The target is a nucleotidyltransferase from Cellulomonas, possibly one domain of it: MQADDPRARPEHASRLRPSEALRLHRPEIADAIARHHGSDAHVVGSVARGDDDLDSDLDLMVTFAPGTDLFDLMDLIDELERITGVRVDILSSRGRGAVLEAARRDAVPL

The starting binder is an antibody Fv: VH: QVQLVQSGAEVKKPGASVKVSCKASGYIFTFSYIHWVRQAPGQGLEWMGEIYAKNGNTNYNEKFKSRVTMTRDTSTSTVYMELSSLRSEDTAVYYCARSRSTIFIFLWGQGTTVTVSS VL: DIQMTQSPSSLSASVGDRVTITCRASQGIDDYLAWYQQKPGKAPKLLIYSPIPDLTGVPSRFSGSGSGTDFTFTISSLQPEDIATYYCQQDYSLPFTFGQGTKLEIK

Predicted structure:
Amino acid sequence: MQADDPRARPEHASRLRPSEALRLHRPEIADAIARHHGSDAHVVGSVARGDDDLDSDLDLMVTFAPGTDLFDLMDLIDELERITGVRVDILSSRGRGAVLEAARRDAVPL
Amino acid sequence: QVQLVQSGAEVKKPGASVKVSCKASGYIFTFSYIHWVRQAPGQGLEWMGEIYAKNGNTNYNEKFKSRVTMTRDTSTSTVYMELSSLRSEDTAVYYCARSRSTIFIFLWGQGTTVTVSS
Amino acid sequence: DIQMTQSPSSLSASVGDRVTITCRASQGIDDYLAWYQQKPGKAPKLLIYSPIPDLTGVPSRFSGSGSGTDFTFTISSLQPEDIATYYCQQDYSLPFTFGQGTKLEIK
């Protein structure tokens, strides 16, 4: 690899664990959820358990108003990723299935 | 707005290669998989493979593995699919499509018609 | 590979009818199944993703049910704009295979 290799340059990429990004951006996260008609938000998964690492997602469980469509959910996720700089996944609290049931067990209020 | 915009239609001869582009906008490109799905005239949907935009890792359907190459350019937020050694049965519309870990494919490009004829 | 078999392959029905399309996986896929609608000349559109049933953004006449290997897509009261081909797809394991499609026409 020659002098143009990006890996050869002396630079740092600051990355945060999802738990750290949540602490820094909690008001903005809550505001974005509300603007997309979400309520009663909870943190789930590794952040809720306290064992997240740099490769973990910020997993949220959110109650959405009836009639909220999939594209509005995807827009919210994309906005939250822009705010936090970490991958964000959202589960609807009204859903069913084993993944959601496990998530409810770990849920901690946002 | 979040969208996937594909390159225009292609006409190719058998034995040639085609490279279709898919430009993403409106989201963090590196956080998503891009899939390629094709549809021959009057036929169903056929999953060809996927690429993770962050690291370029690919998973190909075995049917296409010897002839397909998927790449991405993070500086332009663009994914490419190249299919080599084209045959007439490769005539199809080729779609790029976006998925996430919590939801599968939810956003599709407009499609690119590739016609392979003598 | 997980084979997805849709039934029927084509269907003709009247406005107001209940329409049912089935999708069978060759092995268990839990509830990792998507339903797409494709109108002529257009890209497919996601209608239902079984793991997130309450966030479909589609008219209430569309619904999906099932888990494991047997899945059903229902239109409770068929409308003229529902003319399309419908596909299921599993996202349980690679390669992410589609059903062969069900073409729906209005009488």
């Amino acid at each position: 690899m020659q002098a143009d290799d990006p890996r050869a340059r002396p630079e740092h990429a600051s990355r945060l664990r999802p738990s750290e990004a949540l602490r820094l951006h909690r008001p903005e996260i809550a505001d974005a959820i509300a603007r997309h008609h979400g309520s009663d938000a909870h943190v789930v998964g590794s952040v809720a358990r306290g064992d997240d690492d740099l490769d973990s997602d910020l997993d949220l469980m959110v109650t959405f108003a009836p009639g909220t469509d999939l594209f509005d959910l995807m827009d919210l996720i994309d906005e939250l990723e822009r705010i936090t700089g970490v991958r964000v996944d959202i589960l609807s609290s009204r859903g069913r299935g084993a993944v959601l049931e496990a998530a409810r067990r770990d849920a901690v209020p946002l | 707005q979040v969208q996937l915009v594909q390159s225009g239609a292609e006409v190719k001869k058998p034995g040639a290669s085609v490279k279709v582009s898919c430009k993403a906008s409106g989201y963090i490109f590196t956080f998503s998989y891009i899939h390629w799905v094709r549809q021959a005239p009057g036929q169903g949907l056929e999953w060809m493979g996927e690429i993770y935009a962050k690291n370029g890792n690919t998973n190909y359907n075995e049917k296409f593995k010897s002839r397909v190459t998927m790449t991405r350019d993070t500086s332009t937020s663009t994914v490419y699919m190249e299919l080599s050694s084209l045959r007439s049965e490769d005539t199809a519309v080729y779609y790029c499509a976006r998925s996430r870990s919590t939801i599968f494919i939810f956003l599709w490009g407009q499609g690119t018609t590739v016609t392979v004829s003598s | 590979d997980i084979q997805m078999t849709q039934s029927p392959s084509s269907l003709s029905a009247s406005v107001g009818d209940r329409v049912t399309i089935t999708c069978r996986a060759s092995q268990g896929i839990d509830d990792y199944l998507a339903w797409y609608q494709q109108k002529p000349g257009k890209a497919p559109k996601l209608l239902i993703y079984s793991p997130i049933p309450d966030l479909t953004g589609v008219p209430s006449r569309f619904s999906g049910s099932g888990s494991g290997t047997d899945f059903t897509f229902t239109i409770s009261s068929l409308q003229p704009e529902d003319i399309a081909t419908y596909y299921c797809q599993q996202d349980y394991s690679l390669p992410f295979t589609f059903g062969q499609g069900t073409k729906l026409e209005i009488k």

The site includes a helical stretch with hydrophobic L70, L73, M74 and I77 and acidic D78 and E81, the neighboring segment from G85 to R94, and F64. Binder residues are marked heavy or light and numbered sequentially along each chain; unmarked residues are the target's. All structures and binding effects here are computed, and only experiments could confirm them.

Q: Heavy R98 forms a salt bridge with D78, and light T56 grazes L70. What do heavy R98->S and light T56->N do?

A: The design is predicted to bind more weakly, with no reliable pose. Serine cannot keep the salt bridge, a plausible cost, though either swap could be responsible.

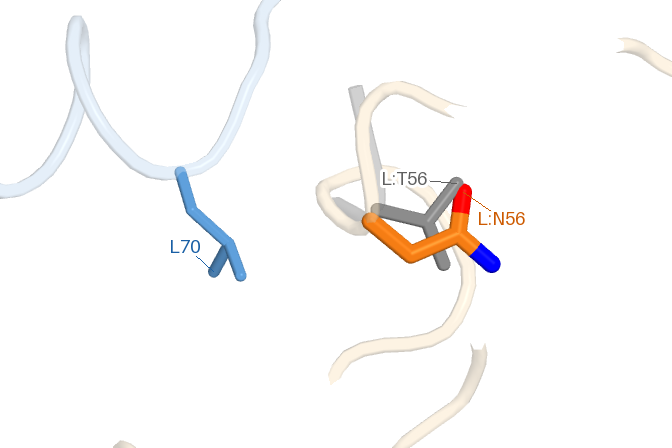
Light T56->N near L70, with the old side chain gray, the new one orange and target residues blue. Here and below, any dashes link polar atoms that lie close in one sampled model; the text counts only contacts that most of the models share.

Q: Heavy F106 rests on M74, and light L55 on F64, L70 and L73. What about heavy F106->V with light L55->K?

A: Predicted binding is much weaker, and no convincing pose emerges. Shrinking one hydrophobic side chain and charging another probably both suit this oily patch poorly.

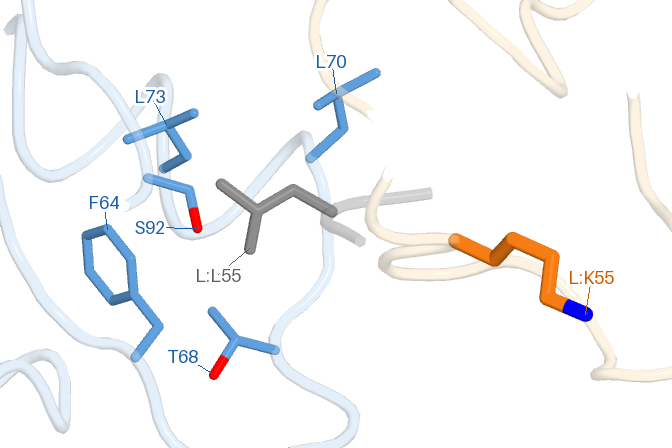
Light L55->K, overlaid on the earlier pose, with F64, L70 and L73.

Q: Heavy F31 lies against E81, G85, V86 and R87. How does heavy F31->L fare?

A: It is predicted to bind much more weakly, and its placement is uncertain. Leucine is hydrophobic too, but may lack the breadth to cover this surface.

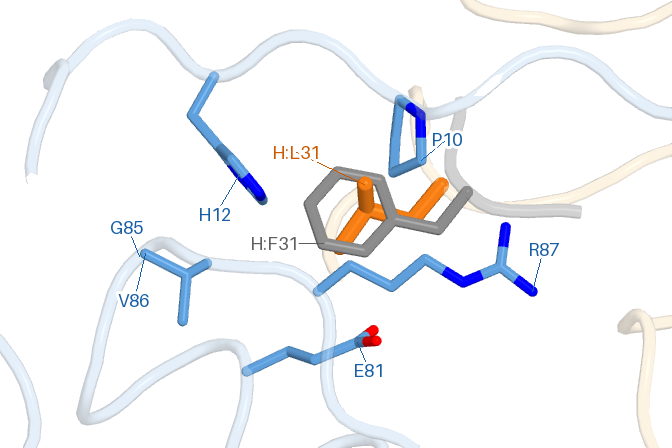
Heavy F31->L with E81, G85, V86 and R87.

Q: What does heavy F31->M do against those same residues?

A: Again the prediction is much weaker binding, without a dependable pose. A flexible chain seems a poor substitute for a flat ring.

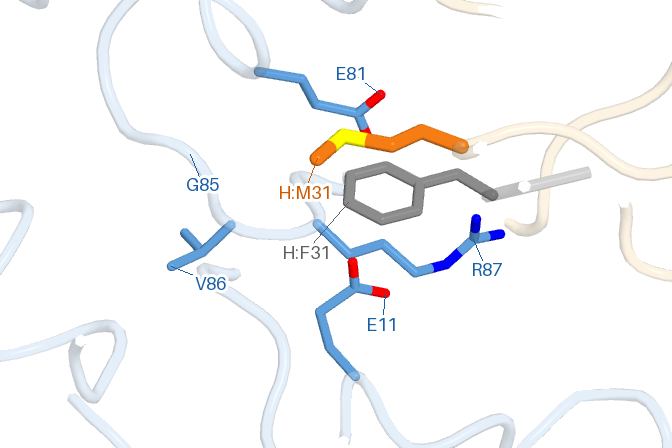
Heavy F31->M with E81, G85, V86 and R87.

Q: Heavy R100 touches I77, forms salt bridges with D78 and E81, and hydrogen-bonds to the V88 backbone. Light D31 has no stable contact. What follows from heavy R100->L and light D31->N?

A: This design is predicted to bind much more tightly and becomes the best design so far. The pose shifts: heavy L100 packs against M74 and I77, and light N31 hydrogen-bonds to the R96 backbone. Heavy V2 gains M74 and heavy F106 gains L70 and F71, while heavy Y27, S101 and T102 lose contacts. Better hydrophobic packing may outweigh the lost salt bridges, but neither swap is tested alone. Both carry forward.

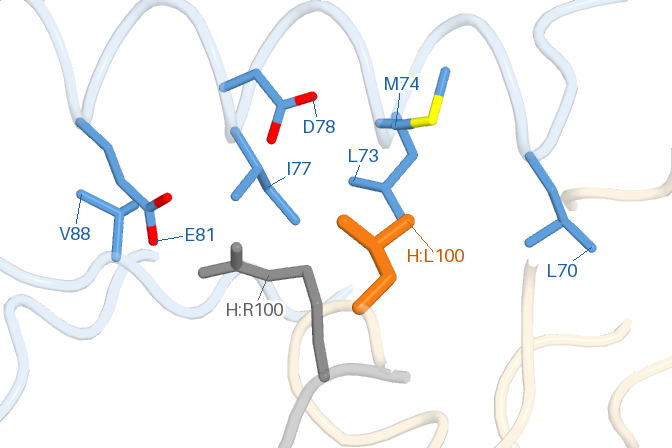
Heavy R100->L with M74, I77, D78, E81 and V88.

Q: Heavy Y27 now only brushes D78, and heavy S101 hydrogen-bonds to D89 and the I90 backbone. What do heavy Y27->R and heavy S101->A do?

A: Binding is predicted to be much weaker than for the best design so far, with no trustworthy pose. Alanine lacks serine's hydroxyl, which may matter, though the arginine could also be at fault.

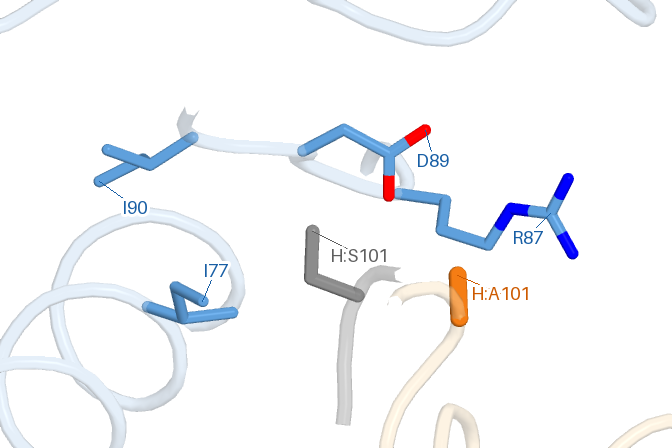
Heavy S101->A with R87, D89 and I90.

Q: Heavy F31 still covers E81 and G85 through R87, and light Y32 grazes V99. What about heavy F31->L with light Y32->D?

A: The pair is predicted to bind much more weakly. Heavy L31 keeps only E81, light D32 finds no lasting partner, and the pose shifts, costing the light chain contacts with R96. The missing ring at heavy 31 probably contributes.

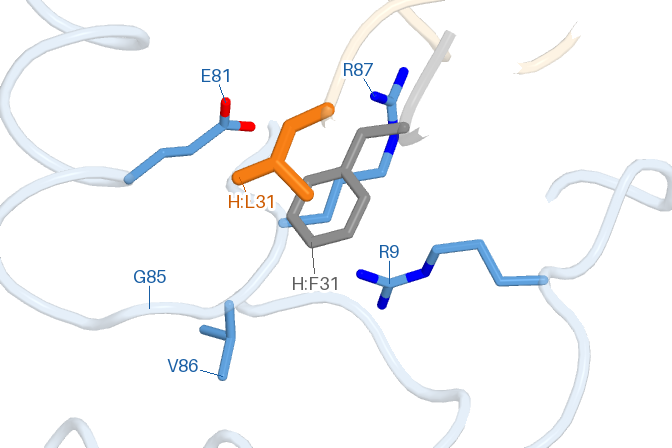
Heavy F31->L with E81, G85, V86 and R87.

Q: Heavy I103 lightly touches L70. What happens when heavy I103->L accompanies heavy F31->L, at the ring spanning E81 and G85 through R87?

A: Much weaker binding is predicted. Heavy L103 reaches L73 and I77 and new hydrogen bonds appear, but heavy L31 holds only E81, and heavy V2, I28 and F106 lose packing. The gains apparently fail to cover the losses.

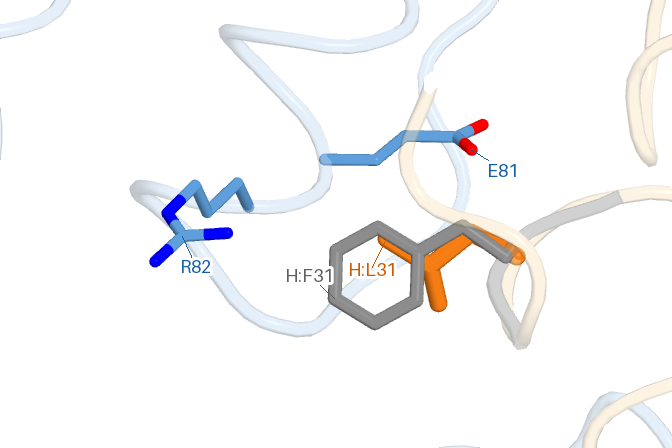
Heavy F31->L near E81 and R82, with the old binder overlaid on the new pose.

Q: Heavy G26 just reaches D78 and R82, and heavy L107 sits against F71. What do heavy G26->N and heavy L107->G do?

A: The design is predicted to bind much more weakly, and no pose is well supported. Glycine leaves nothing to pack against F71, while asparagine might strain the first heavy loop; their effects cannot be separated.

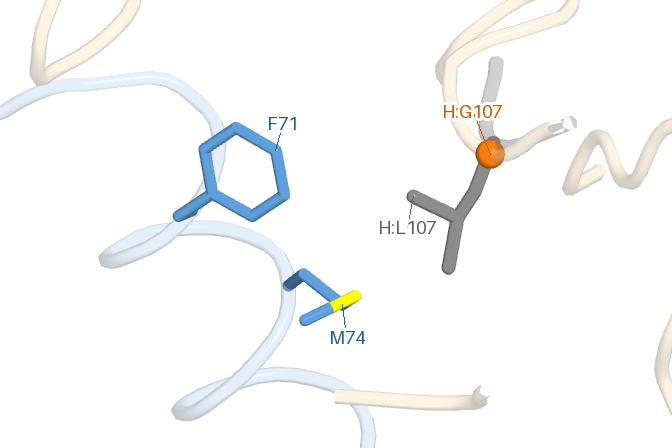
Heavy L107->G, overlaid on the earlier pose, with F71 and M74.

Q: How does heavy F31->L fare alone in the best design so far, where the ring meets E81 and G85 through R87?

A: Predicted binding is much weaker. Leucine keeps E81, V86 and R87 but misses G85. Heavy F104 gains L70, while contacts with F71, R94 and R96 are lost. The ring may help seat the whole antibody.

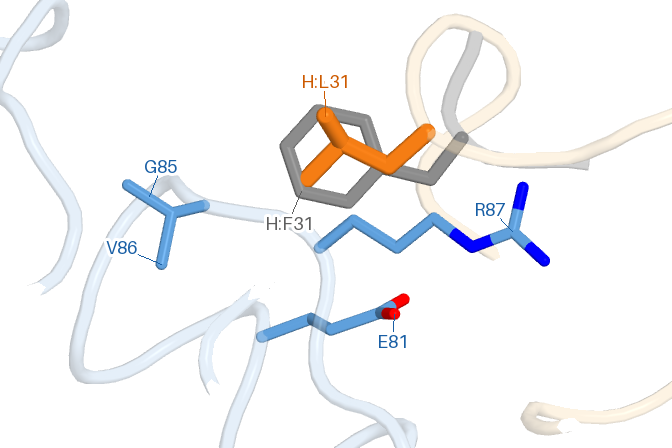
Heavy F31->L with E81, G85, V86 and R87.

Q: Heavy G26 skims D78 and R82, and heavy F31 covers E81 and G85 through R87. What about heavy G26->D with heavy F31->E?

A: They are predicted to weaken binding greatly, leaving no credible pose. Besides removing the ring, they put negative charges near D78 and E81, which may repel them.

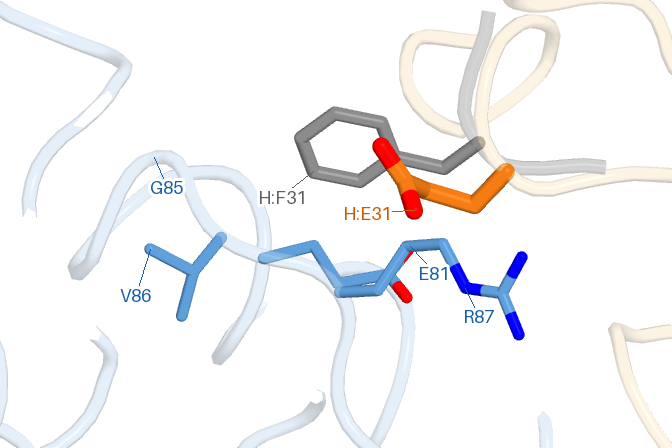
Heavy F31->E, overlaid on the earlier pose, with E81, G85, V86 and R87.

Q: Heavy L100 contacts M74 and I77, and light L55 contacts F64, T68, L70 and L73. What do heavy L100->Y and light L55->I do?

A: This design is predicted to bind much more weakly. Light I55 keeps those neighbors and adds D69. Heavy Y100 retains I77 and hydrogen-bonds to D78 but loses M74, as does heavy V2, and heavy F106 and L107 lose F71. Tyrosine may be too bulky, though isoleucine could share the blame.

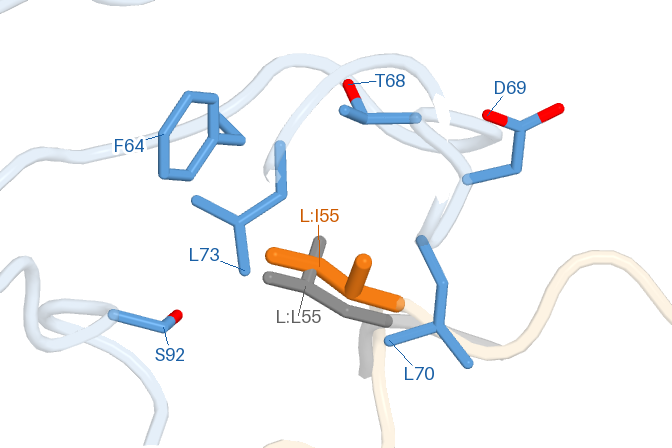
Light L55->I with F64, T68, D69, L70 and L73.

Q: Light D54 hydrogen-bonds to S92 and leans on R94. What happens with light D54->L plus heavy F31->I, at the ring beside E81 and G85 through R87?

A: The prediction is much weaker binding, with the pose unresolved. Leucine's side chain cannot hydrogen-bond to S92 and isoleucine has no ring, so either could explain it.

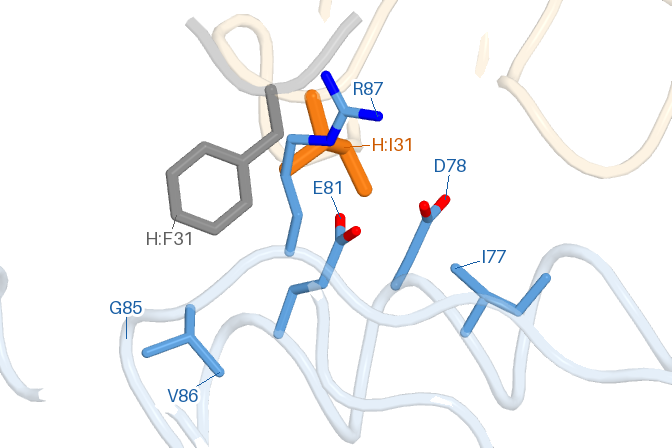
Heavy F31->I, overlaid on the earlier pose, with E81, G85, V86 and R87.

Q: Heavy Y52 makes glancing contact with R87. What does heavy Y52->D do?

A: It is predicted to bind much more weakly. The aspartate forms a salt bridge with R87 and other contacts appear, but heavy V2 and L100 lose M74, and heavy F106 loses L70. The added charge pair seems worth less than that hydrophobic packing.

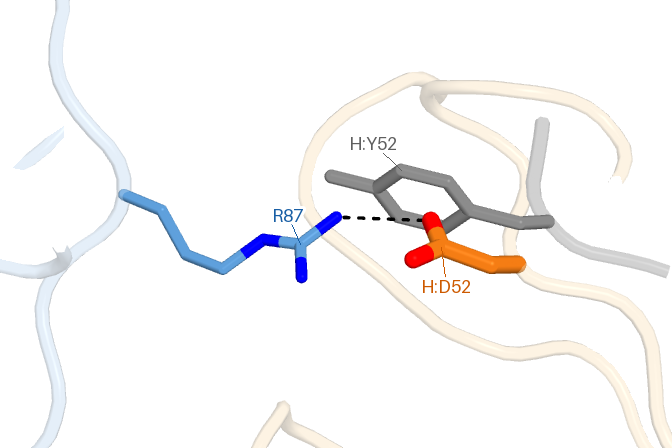
Heavy Y52->D with R87.

Q: Heavy T102 has no consistent target contact in the best design so far. What does heavy T102->K do?

A: It is predicted to bind more tightly and becomes the best design so far, so the swap is kept. Heavy K102 forms salt bridges with D5 and D89, packs against D89 and makes a backbone hydrogen bond to R7. Heavy N55 gains H12, and heavy F104 gains R7. The long, positive side chain likely links the acidic strand residue to the target's N-terminal loop.

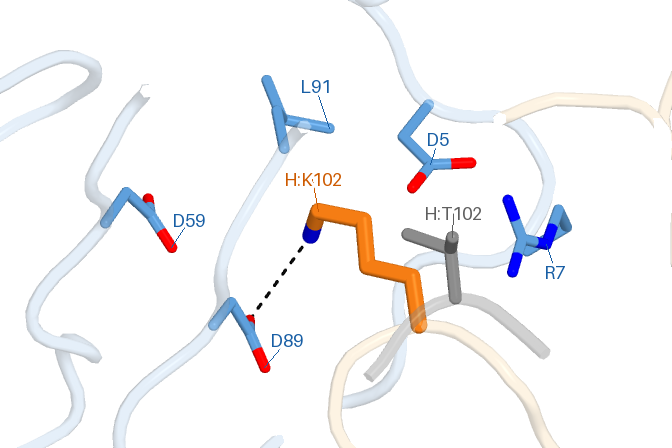
Heavy T102->K with D5, R7 and D89.

Q: With that lysine present, heavy F31 still lies on E81 and G85 through R87. What does heavy F31->L do now?

A: Predicted binding is much weaker. Leucine touches only E81, and hydrogen bonds to H12 and the A13 and I90 backbones disappear. The added salt bridges apparently do not make the ring dispensable.

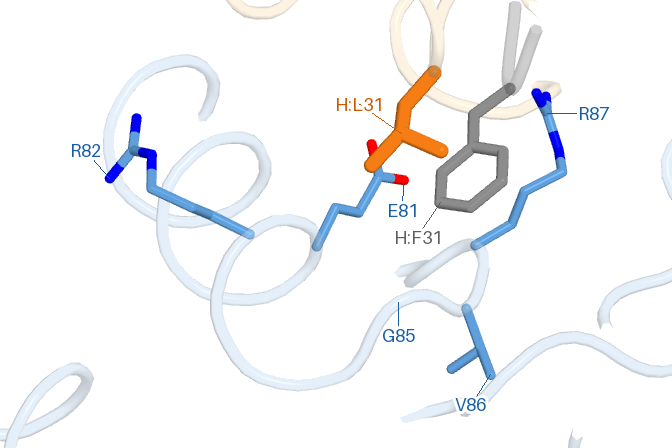
Heavy F31->L with E81, G85, V86 and R87.

The best design overall carries heavy R100->L, heavy T102->K and light D31->N. It is predicted to bind much more tightly than the start, with a confidently modelled interface: VH: QVQLVQSGAEVKKPGASVKVSCKASGYIFTFSYIHWVRQAPGQGLEWMGEIYAKNGNTNYNEKFKSRVTMTRDTSTSTVYMELSSLRSEDTAVYYCARSLSKIFIFLWGQGTTVTVSS VL: DIQMTQSPSSLSASVGDRVTITCRASQGIDNYLAWYQQKPGKAPKLLIYSPIPDLTGVPSRFSGSGSGTDFTFTISSLQPEDIATYYCQQDYSLPFTFGQGTKLEIK

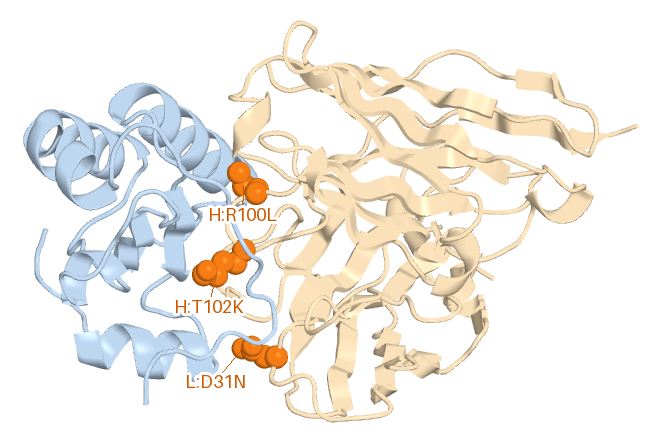
The final complex, with the target pale blue, the binder pale orange and the changed side chains as orange spheres.

The predictions favor phenylalanine at heavy 31, spread over E81 and G85 through R87, and lysine at heavy 102, between D5 and D89. Single swaps support both. They also favor hydrophobic cover for F64, L70, F71, L73, M74 and I77, supplied by heavy L100, F106 and L107 and light L55, although that evidence comes mainly from paired swaps. With the same caveat, they favor polar partners at the edges: heavy R98 for D78, heavy S101 for the I90 backbone, light D54 for S92 and light N31 for the R96 backbone.

They disfavor leucine or methionine at heavy 31, aspartate at heavy 52, and designs that shrink or charge the side chains over the hydrophobic patch. A new salt bridge looks most useful where it leaves that packing intact.